An antibody Fv against a Bacillaceae glutaredoxin family protein

The starting design was an antibody Fv modelled against a glutaredoxin family protein from Bacillaceae. All structures and binding effects here were computed, not measured, and may be mistaken.

Target: MLLLYTIEGCSQCHKVKGRLNSLSLPFIERNILKHKSLAAELQAINGEVVIPALRADNKIFTGCQLNKILKDENVHELHLYVDGC

Starting design: VH: EVQLQESGPSLVKPSQTLSLTCSVTGDSVTSKSWSWIRKFPGNKLEYMGYIKKSGSTYYHPSLKSRISITRDTSKNQYYLQLNSVTTEDTATYYCASRDTFVWGAGTTVTVSS VL: DIVLTQSPATLSVTPGDSVSLSCRASQSVIPFLHWYQQKSHESPRLLIKYAIVLESGIPSRFSGSGSGTDFTLSINSVETEDFGMYFCQQLYKRPSTFGGGTKLEIK

This is the structural model for those sequences.
Amino acid sequence: MLLLYTIEGCSQCHKVKGRLNSLSLPFIERNILKHKSLAAELQAINGEVVIPALRADNKIFTGCQLNKILKDENVHELHLYVDGC
Amino acid sequence: EVQLQESGPSLVKPSQTLSLTCSVTGDSVTSKSWSWIRKFPGNKLEYMGYIKKSGSTYYHPSLKSRISITRDTSKNQYYLQLNSVTTEDTATYYCASRDTFVWGAGTTVTVSS
Amino acid sequence: DIVLTQSPATLSVTPGDSVSLSCRASQSVIPFLHWYQQKSHESPRLLIKYAIVLESGIPSRFSGSGSGTDFTLSINSVETEDFGMYFCQQLYKRPSTFGGGTKLEIK
């Protein structure tokens, strides 16, 4: 299952959720302000806490990478976009 | 509604180039990504490659030396070329949308002397 | 390459039976696993996308489930129109790969 790490009041988080819903991509929202362990989890995997973050197993997509994979043609092969930006 | 239709020869001789056309209706060939997939006798499927809306291509490593995927915006078509074919290239060839998962009807190509 | 192993290779059932088809990946592809049906002389038809999402126009007797490397297509009360081949596909990592298929046939 895809995990989307968010905070309350985040306009970029809202945009990403809207995009995931338009693609019919199932995900679970993880609000890091409600559970402090989630920020530590992101730090451990990604080396920093950046919101929003999309997680697929042990891979994290943030910022430029996240924007690239949420375009229609790019969602199909996630591994291509881990390295680019 | 996107529709895809393959066309080309049904018989090609060994060592020749296989050339197939995919005609796209209901969308622009430059607005989406498009793929070629083939189904061998025995129902084994192989994803051959794709062309992105940018024009960049990806090819399966086993085909990379002999495959080319191109497109023509004015005709709203994209193409498969497979060089130096052998009898092992005998298959049903499908064009497909990478974004919507829609496939063409398929065209069967036999490679035989 | 990510290997998708489908089982069983053939599943013989009577209309009205409920069945489950397995697709196992050599590494995690979640959720980028898709299920297709292909009847004789037809193009593949998408049934389930992203492991669990039923495609528009597909009967609700079809459902998908799975996590990690193990994915299941379920058909509740098989109808005569459901007989044919079923394939899984991963679109997580290049090259995209397909399973070997499961033939659903009348007993």

Numbering runs sequentially along each chain, without an antibody scheme. The light chain covered a largely nonpolar target surface including Met1, Leu2, Leu25, Pro26, Val75 and Leu78, and reached target His76 and His79. The heavy chain met the target's acidic Glu73 and Glu77 with polar and basic residues. Each step mutated the parent, the best design up to that point.

Step 1 changed heavy-chain Lys53 to Arg. The lysine lay against target Glu73 and made a backbone hydrogen bond to it. Predicted binding was essentially unchanged, and the parent stayed. Arginine kept both contacts and added a salt bridge to that glutamate, perhaps too exposed to water to count for much.

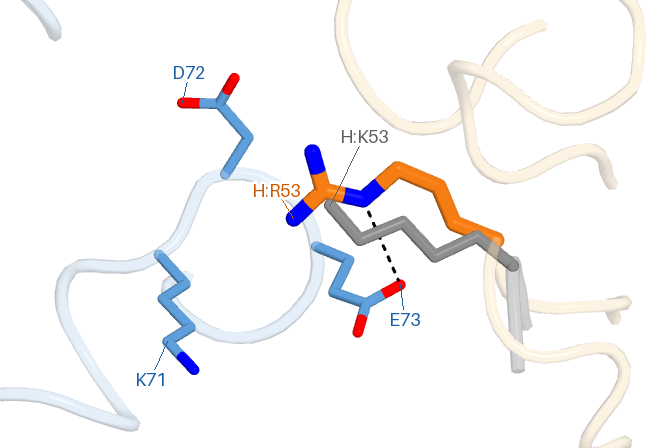
Heavy-chain Lys53 to Arg, with the old side chain gray, the new one orange, and target Lys71, Asp72 and Glu73 blue. Dashes in these pictures mark polar contacts in a single prediction; the discussion ignores those that don't recur across predictions.

Step 2 changed heavy-chain Arg98 to Asn. The arginine formed a salt bridge with target Glu77 and a backbone hydrogen bond to target His76. The variant came out behind in the prediction. It could not be placed reliably, plausibly because a short, neutral amide could not replace the charge pair.

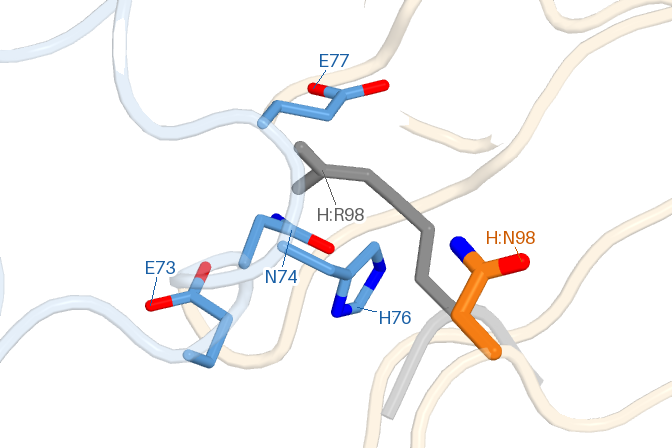
Heavy-chain Arg98 to Asn, near target His76 and Glu77.

Step 3 changed light-chain Arg94 to Gln, replacing a residue that touched target His79 and Leu80 and made a backbone hydrogen bond to the former. The mutation was predicted to be tolerated, without displacing the parent. Glutamine hydrogen-bonded to target Glu77 instead, apparently an even exchange.

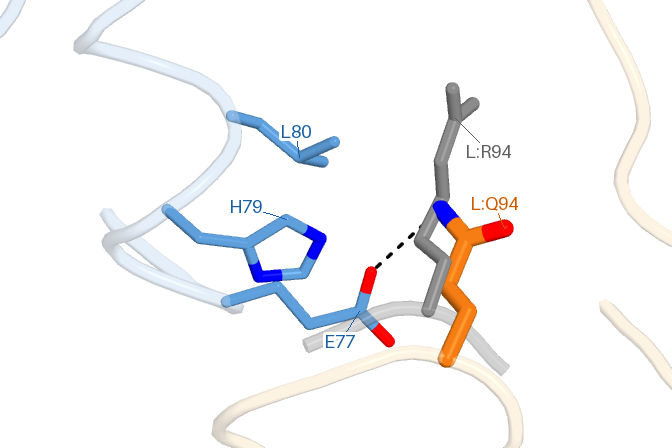
Light-chain Arg94 to Gln, with target Glu77, His79 and Leu80.

Step 4 combined heavy-chain Tyr50 to Arg with light-chain Tyr50 to Phe and Ile52 to Tyr. The heavy-chain tyrosine hydrogen-bonded to target Glu77, the light-chain tyrosine lay along target Ser24, Leu25 and Pro26, and the isoleucine touched that proline. The predicted loss was large. No dependable pose emerged, so neither the missing hydroxyls nor the added bulk could be singled out.

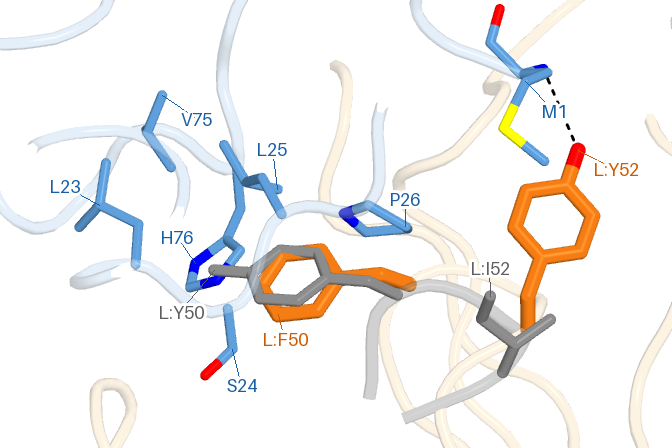
Light-chain Tyr50 to Phe and Ile52 to Tyr, near target Ser24, Leu25 and Pro26.

Step 5 changed heavy-chain Lys53 to Ser, light-chain Val53 to Thr and light-chain Leu91 to Val. These touched target Glu73, Pro26 and His76, respectively. The variant came out about level in the prediction and was not kept. Serine hydrogen-bonded to target Glu73 and threonine to the backbone of target Ser24, while valine scarcely reached the histidine. Small gains and losses may have cancelled.

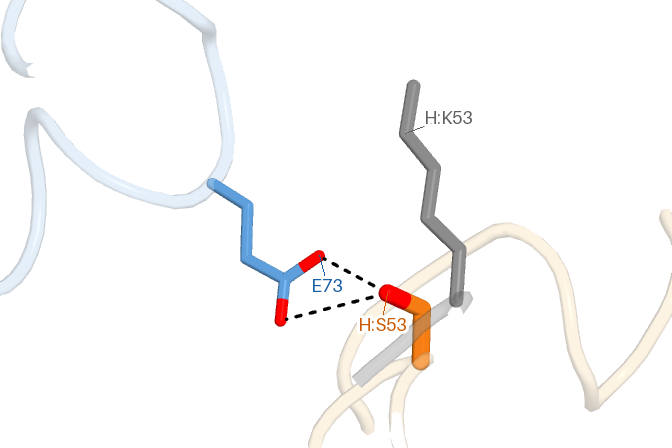
Heavy-chain Lys53 to Ser, beside target Glu73.

Step 6 changed light-chain Pro31 to Val in CDR-L1, where the proline rested on target Leu2. Predicted binding was improved, and the variant became the parent. Valine touched target Met1, Leu2 and Pro26. Light-chain Ile30 also gained contact with target Leu2 and Ala56, and light-chain Ser67 hydrogen-bonded to the backbone of target Met1. Replacing the rigid ring with a branched side chain probably let the loop settle onto this nonpolar patch.

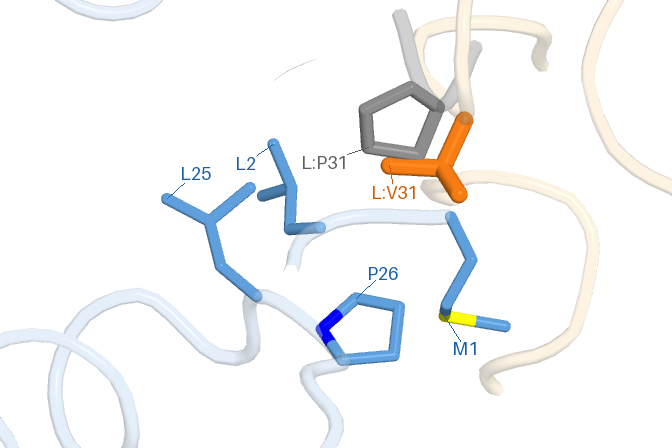
Light-chain Pro31 to Val, with target Met1, Leu2, Leu25 and Pro26.

Step 7 made the light-chain mutations Ser28 to His, Ile30 to Leu and Lys93 to Leu. The serine hydrogen-bonded to target Asp57, the isoleucine touched target Met1, Leu2, Ala56 and Asp57, and the lysine lay against target His79. Predicted binding was sharply reduced. Light-chain His28 found no stable partner and light-chain Leu30 retained only target Ala56, whereas the contact with target His79 survived. This suggested that the damage lay in CDR-L1.

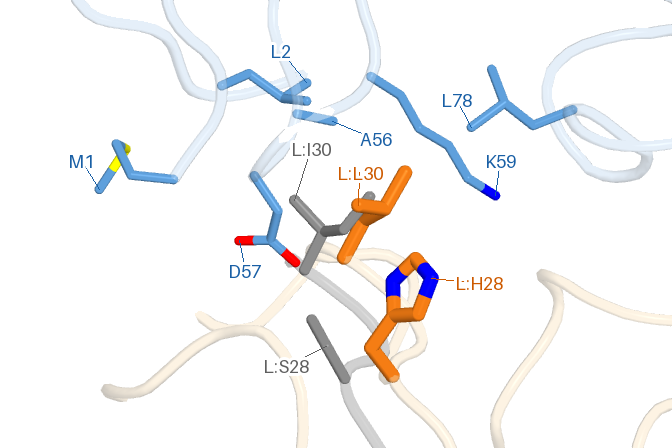
Light-chain Ser28 to His and Ile30 to Leu, near target Met1, Leu2, Ala56 and Asp57.

Step 8 changed light-chain Leu91 to Lys, at a contact with target His76. This was predicted to be damaging. Lysine only grazed the histidine, and heavy-chain contacts with target Glu73 were lost, along with the parent's salt bridge from heavy-chain Lys52 to target Glu77. A charge in this nonpolar position may have shifted the Fv.

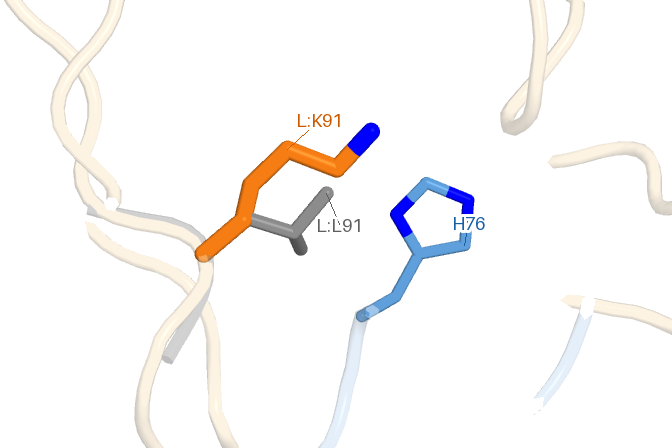
Light-chain Leu91 to Lys, beside target His76.

Step 9 combined heavy-chain Ser33 to Asn and Asp99 to His with light-chain Val31 to Ile. The serine hydrogen-bonded to target Glu73, the aspartate brushed target Asp72, Glu73 and His76, and the valine touched target Met1, Leu2 and Pro26. The result was a predicted loss. Histidine reached target Asp72, but asparagine lost the hydrogen bond, and light-chain Ile30 and Ile31 both missed target Met1. Either disruption could have contributed.

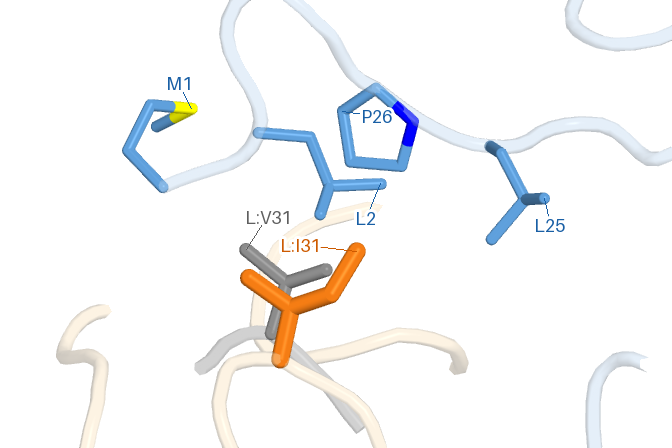
Light-chain Val31 to Ile, with target Met1, Leu2 and Pro26.

Step 10 repeated heavy-chain Lys53 to Arg in the current parent, where the lysine still lay against target Glu73. Predicted binding hardly moved, and the parent stayed. Arginine kept the backbone hydrogen bond and this time paired with target Asp72, again suggesting that an extra salt bridge here was worth little alone.

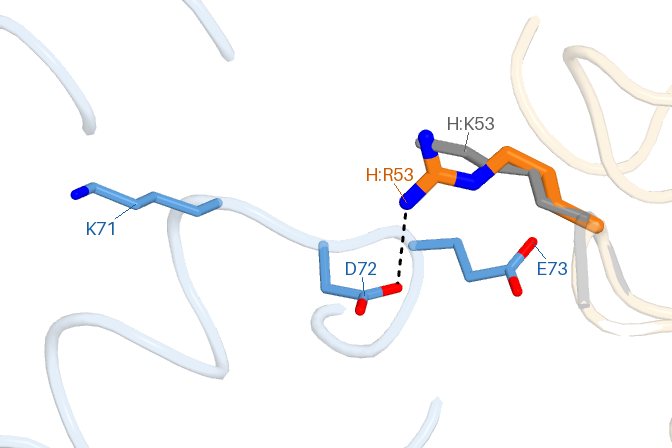
Heavy-chain Lys53 to Arg, near target Lys71, Asp72 and Glu73.

Step 11 combined heavy-chain Lys53 to Arg and Thr100 to Gly with light-chain Val53 to Thr. The lysine touched target Glu73, the threonine had no persistent target contact, and the valine rested on target Pro26. This variant came out ahead in the prediction and became the parent. Arginine paired with target Asp72, glycine made no lasting contact, and the new threonine only skimmed target Ser24 and Pro26. New hydrogen bonds joined heavy-chain Ser33 to target Glu73, light-chain Lys49 to target Ser24, and light-chain Tyr50 to target His76, while those from heavy-chain Tyr50 and Arg98 to target Glu77 and His76, respectively, disappeared. Glycine may have let CDR-H3 and its neighbours readjust, but it was never tried alone, so the gain belonged to the combination.

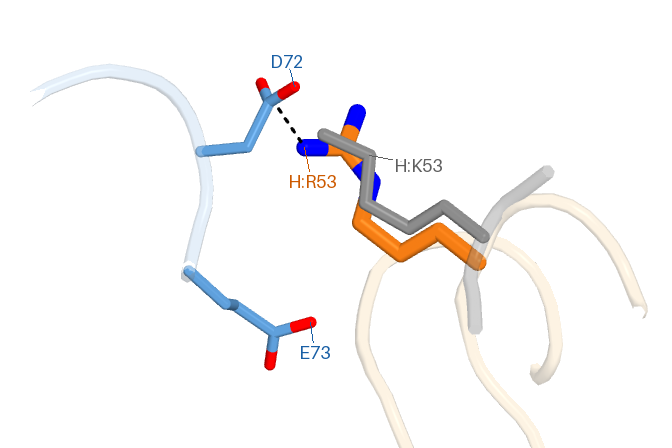
Heavy-chain Lys53 to Arg, beside target Asp72 and Glu73.

Step 12 changed heavy-chain Arg98 to Lys, at the salt bridge with target Glu77. Predicted binding was reduced. Lysine kept that bridge and heavy-chain Tyr50 regained its hydrogen bond, but heavy-chain Lys52 lost its own bridge to the glutamate. Charge alone seemed insufficient, and arginine's longer reach and flat guanidinium may have helped two bases share one acid.

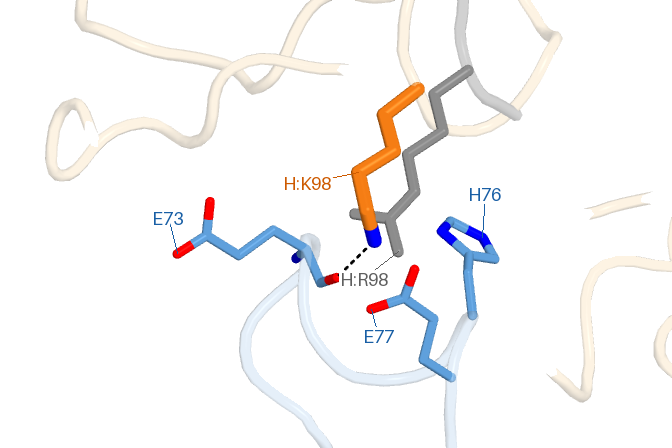
Heavy-chain Arg98 to Lys, with target Glu73, His76 and Glu77.

Step 13 made the light-chain mutations Tyr50 to Leu, Ile52 to Trp and Leu91 to Gly. The tyrosine spanned target Ser24, Leu25, Pro26 and His76, the isoleucine touched the proline, and the leucine touched the histidine. The variant came out far behind in the prediction. Its placement was uncertain, though removing two partners of target His76 was a plausible cause.

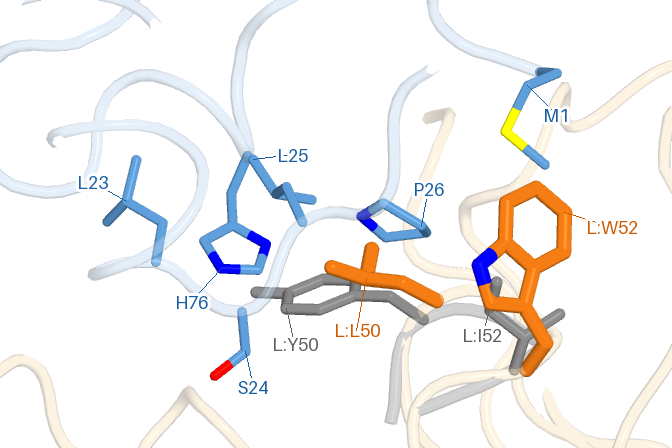
Light-chain Tyr50 to Leu and Ile52 to Trp, overlaid on the parent's pose near target Ser24, Leu25, Pro26 and His76.

Step 14 made the light-chain mutations Ser28 to Gly, Ile30 to Val and Phe32 to Asn. The serine bonded to target Asp57, the isoleucine covered target Met1, Leu2, Ala56 and Asp57, and the phenylalanine touched target Leu25 and Val75. Together they were predicted to be severely damaging. No trustworthy pose remained, perhaps because the smaller side chains left too little nonpolar surface.

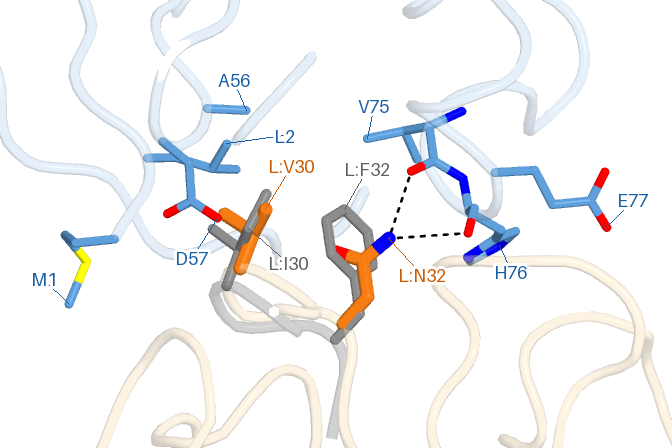
Light-chain Ile30 to Val and Phe32 to Asn, near target Met1, Leu2, Ala56 and Val75.

Step 15 combined heavy-chain Asp99 to Gly with light-chain Val31 to Phe and Tyr92 to Leu. The aspartate grazed target His76, the valine touched target Met1, Leu2 and Pro26, and the tyrosine lay against target Leu78 and His79. A large predicted loss followed. The complex was too uncertain for its contacts to explain why.

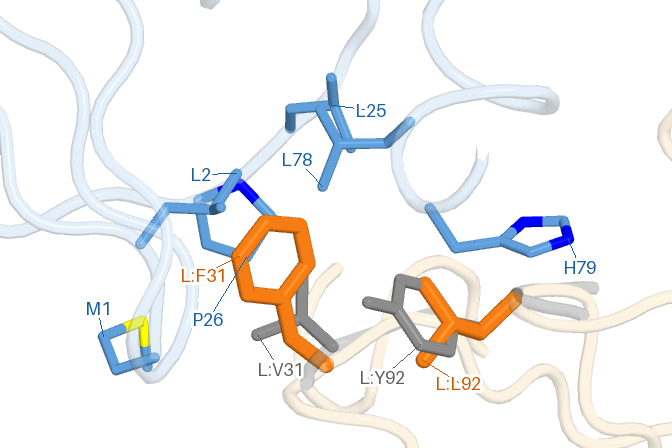
Light-chain Val31 to Phe and Tyr92 to Leu, overlaid on the parent's pose near target Leu2, Pro26, Leu78 and His79.

Step 16 changed heavy-chain Asp99 to Trp, at a marginal contact with target His76. Predicted binding was greatly reduced. Tryptophan pressed against target Glu73 and His76, but light-chain Leu91 lost that histidine and heavy-chain Lys52 lost its salt bridge to target Glu77. The bulky ring probably displaced more valuable interactions than it supplied.

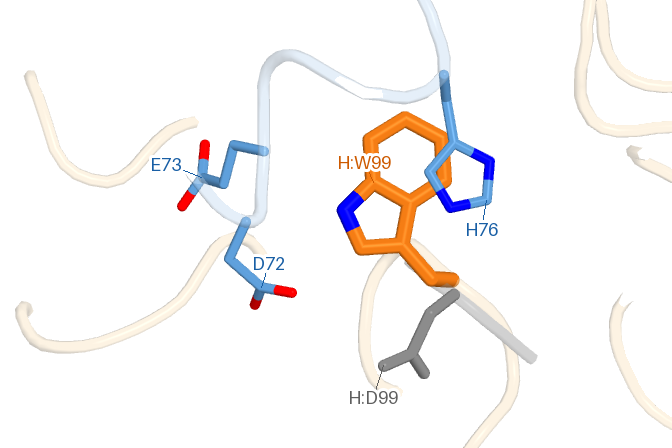
Heavy-chain Asp99 to Trp, with target Asp72, Glu73 and His76.

The best design came from step 11 and carried light-chain Pro31 to Val and Val53 to Thr, with heavy-chain Lys53 to Arg and Thr100 to Gly. It came out far ahead of the starting design in the prediction, with a confidently modelled interface.

Final design: VH: EVQLQESGPSLVKPSQTLSLTCSVTGDSVTSKSWSWIRKFPGNKLEYMGYIKRSGSTYYHPSLKSRISITRDTSKNQYYLQLNSVTTEDTATYYCASRDGFVWGAGTTVTVSS VL: DIVLTQSPATLSVTPGDSVSLSCRASQSVIVFLHWYQQKSHESPRLLIKYAITLESGIPSRFSGSGSGTDFTLSINSVETEDFGMYFCQQLYKRPSTFGGGTKLEIK

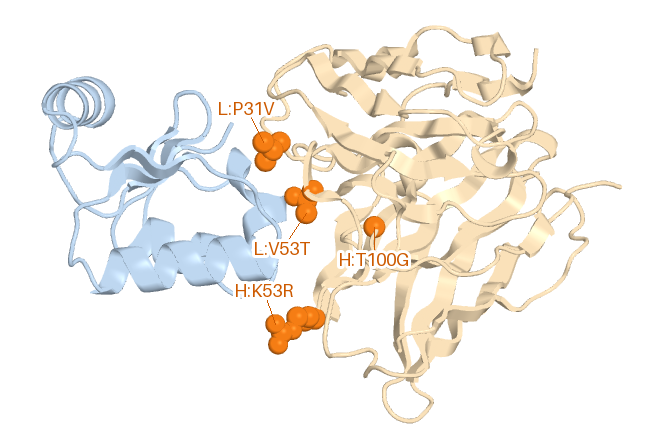
The final complex, with the target pale blue, the Fv pale orange, and side chains that differ from the start as orange spheres.

Against this target, the predictions favored closely fitted nonpolar side chains on the patch around its Met1, Leu2 and Pro26, most clearly light-chain Val31, beside light-chain Ile30. They also favored an uncharged aliphatic residue at light-chain position 91, facing target His76. The aromatic light-chain Phe32, Tyr50 and Tyr92 covered the neighbouring surface, and the small hydroxyls of light-chain Ser28 and heavy-chain Ser33 met target Asp57 and Glu73, although these, like light-chain Ile30, were only mutated in combinations. At target Glu77, the predictions favored arginine specifically at heavy-chain position 98, accompanied by heavy-chain Lys52. Heavy-chain position 53 and light-chain position 94 were more permissive, and heavy-chain Arg53 and Gly100 with light-chain Thr53 were favored as a set. The predictions argued against bulk at heavy-chain position 99, lysine at light-chain position 91, and any new contact gained by disturbing the nonpolar patch or the salt bridges to target Glu77.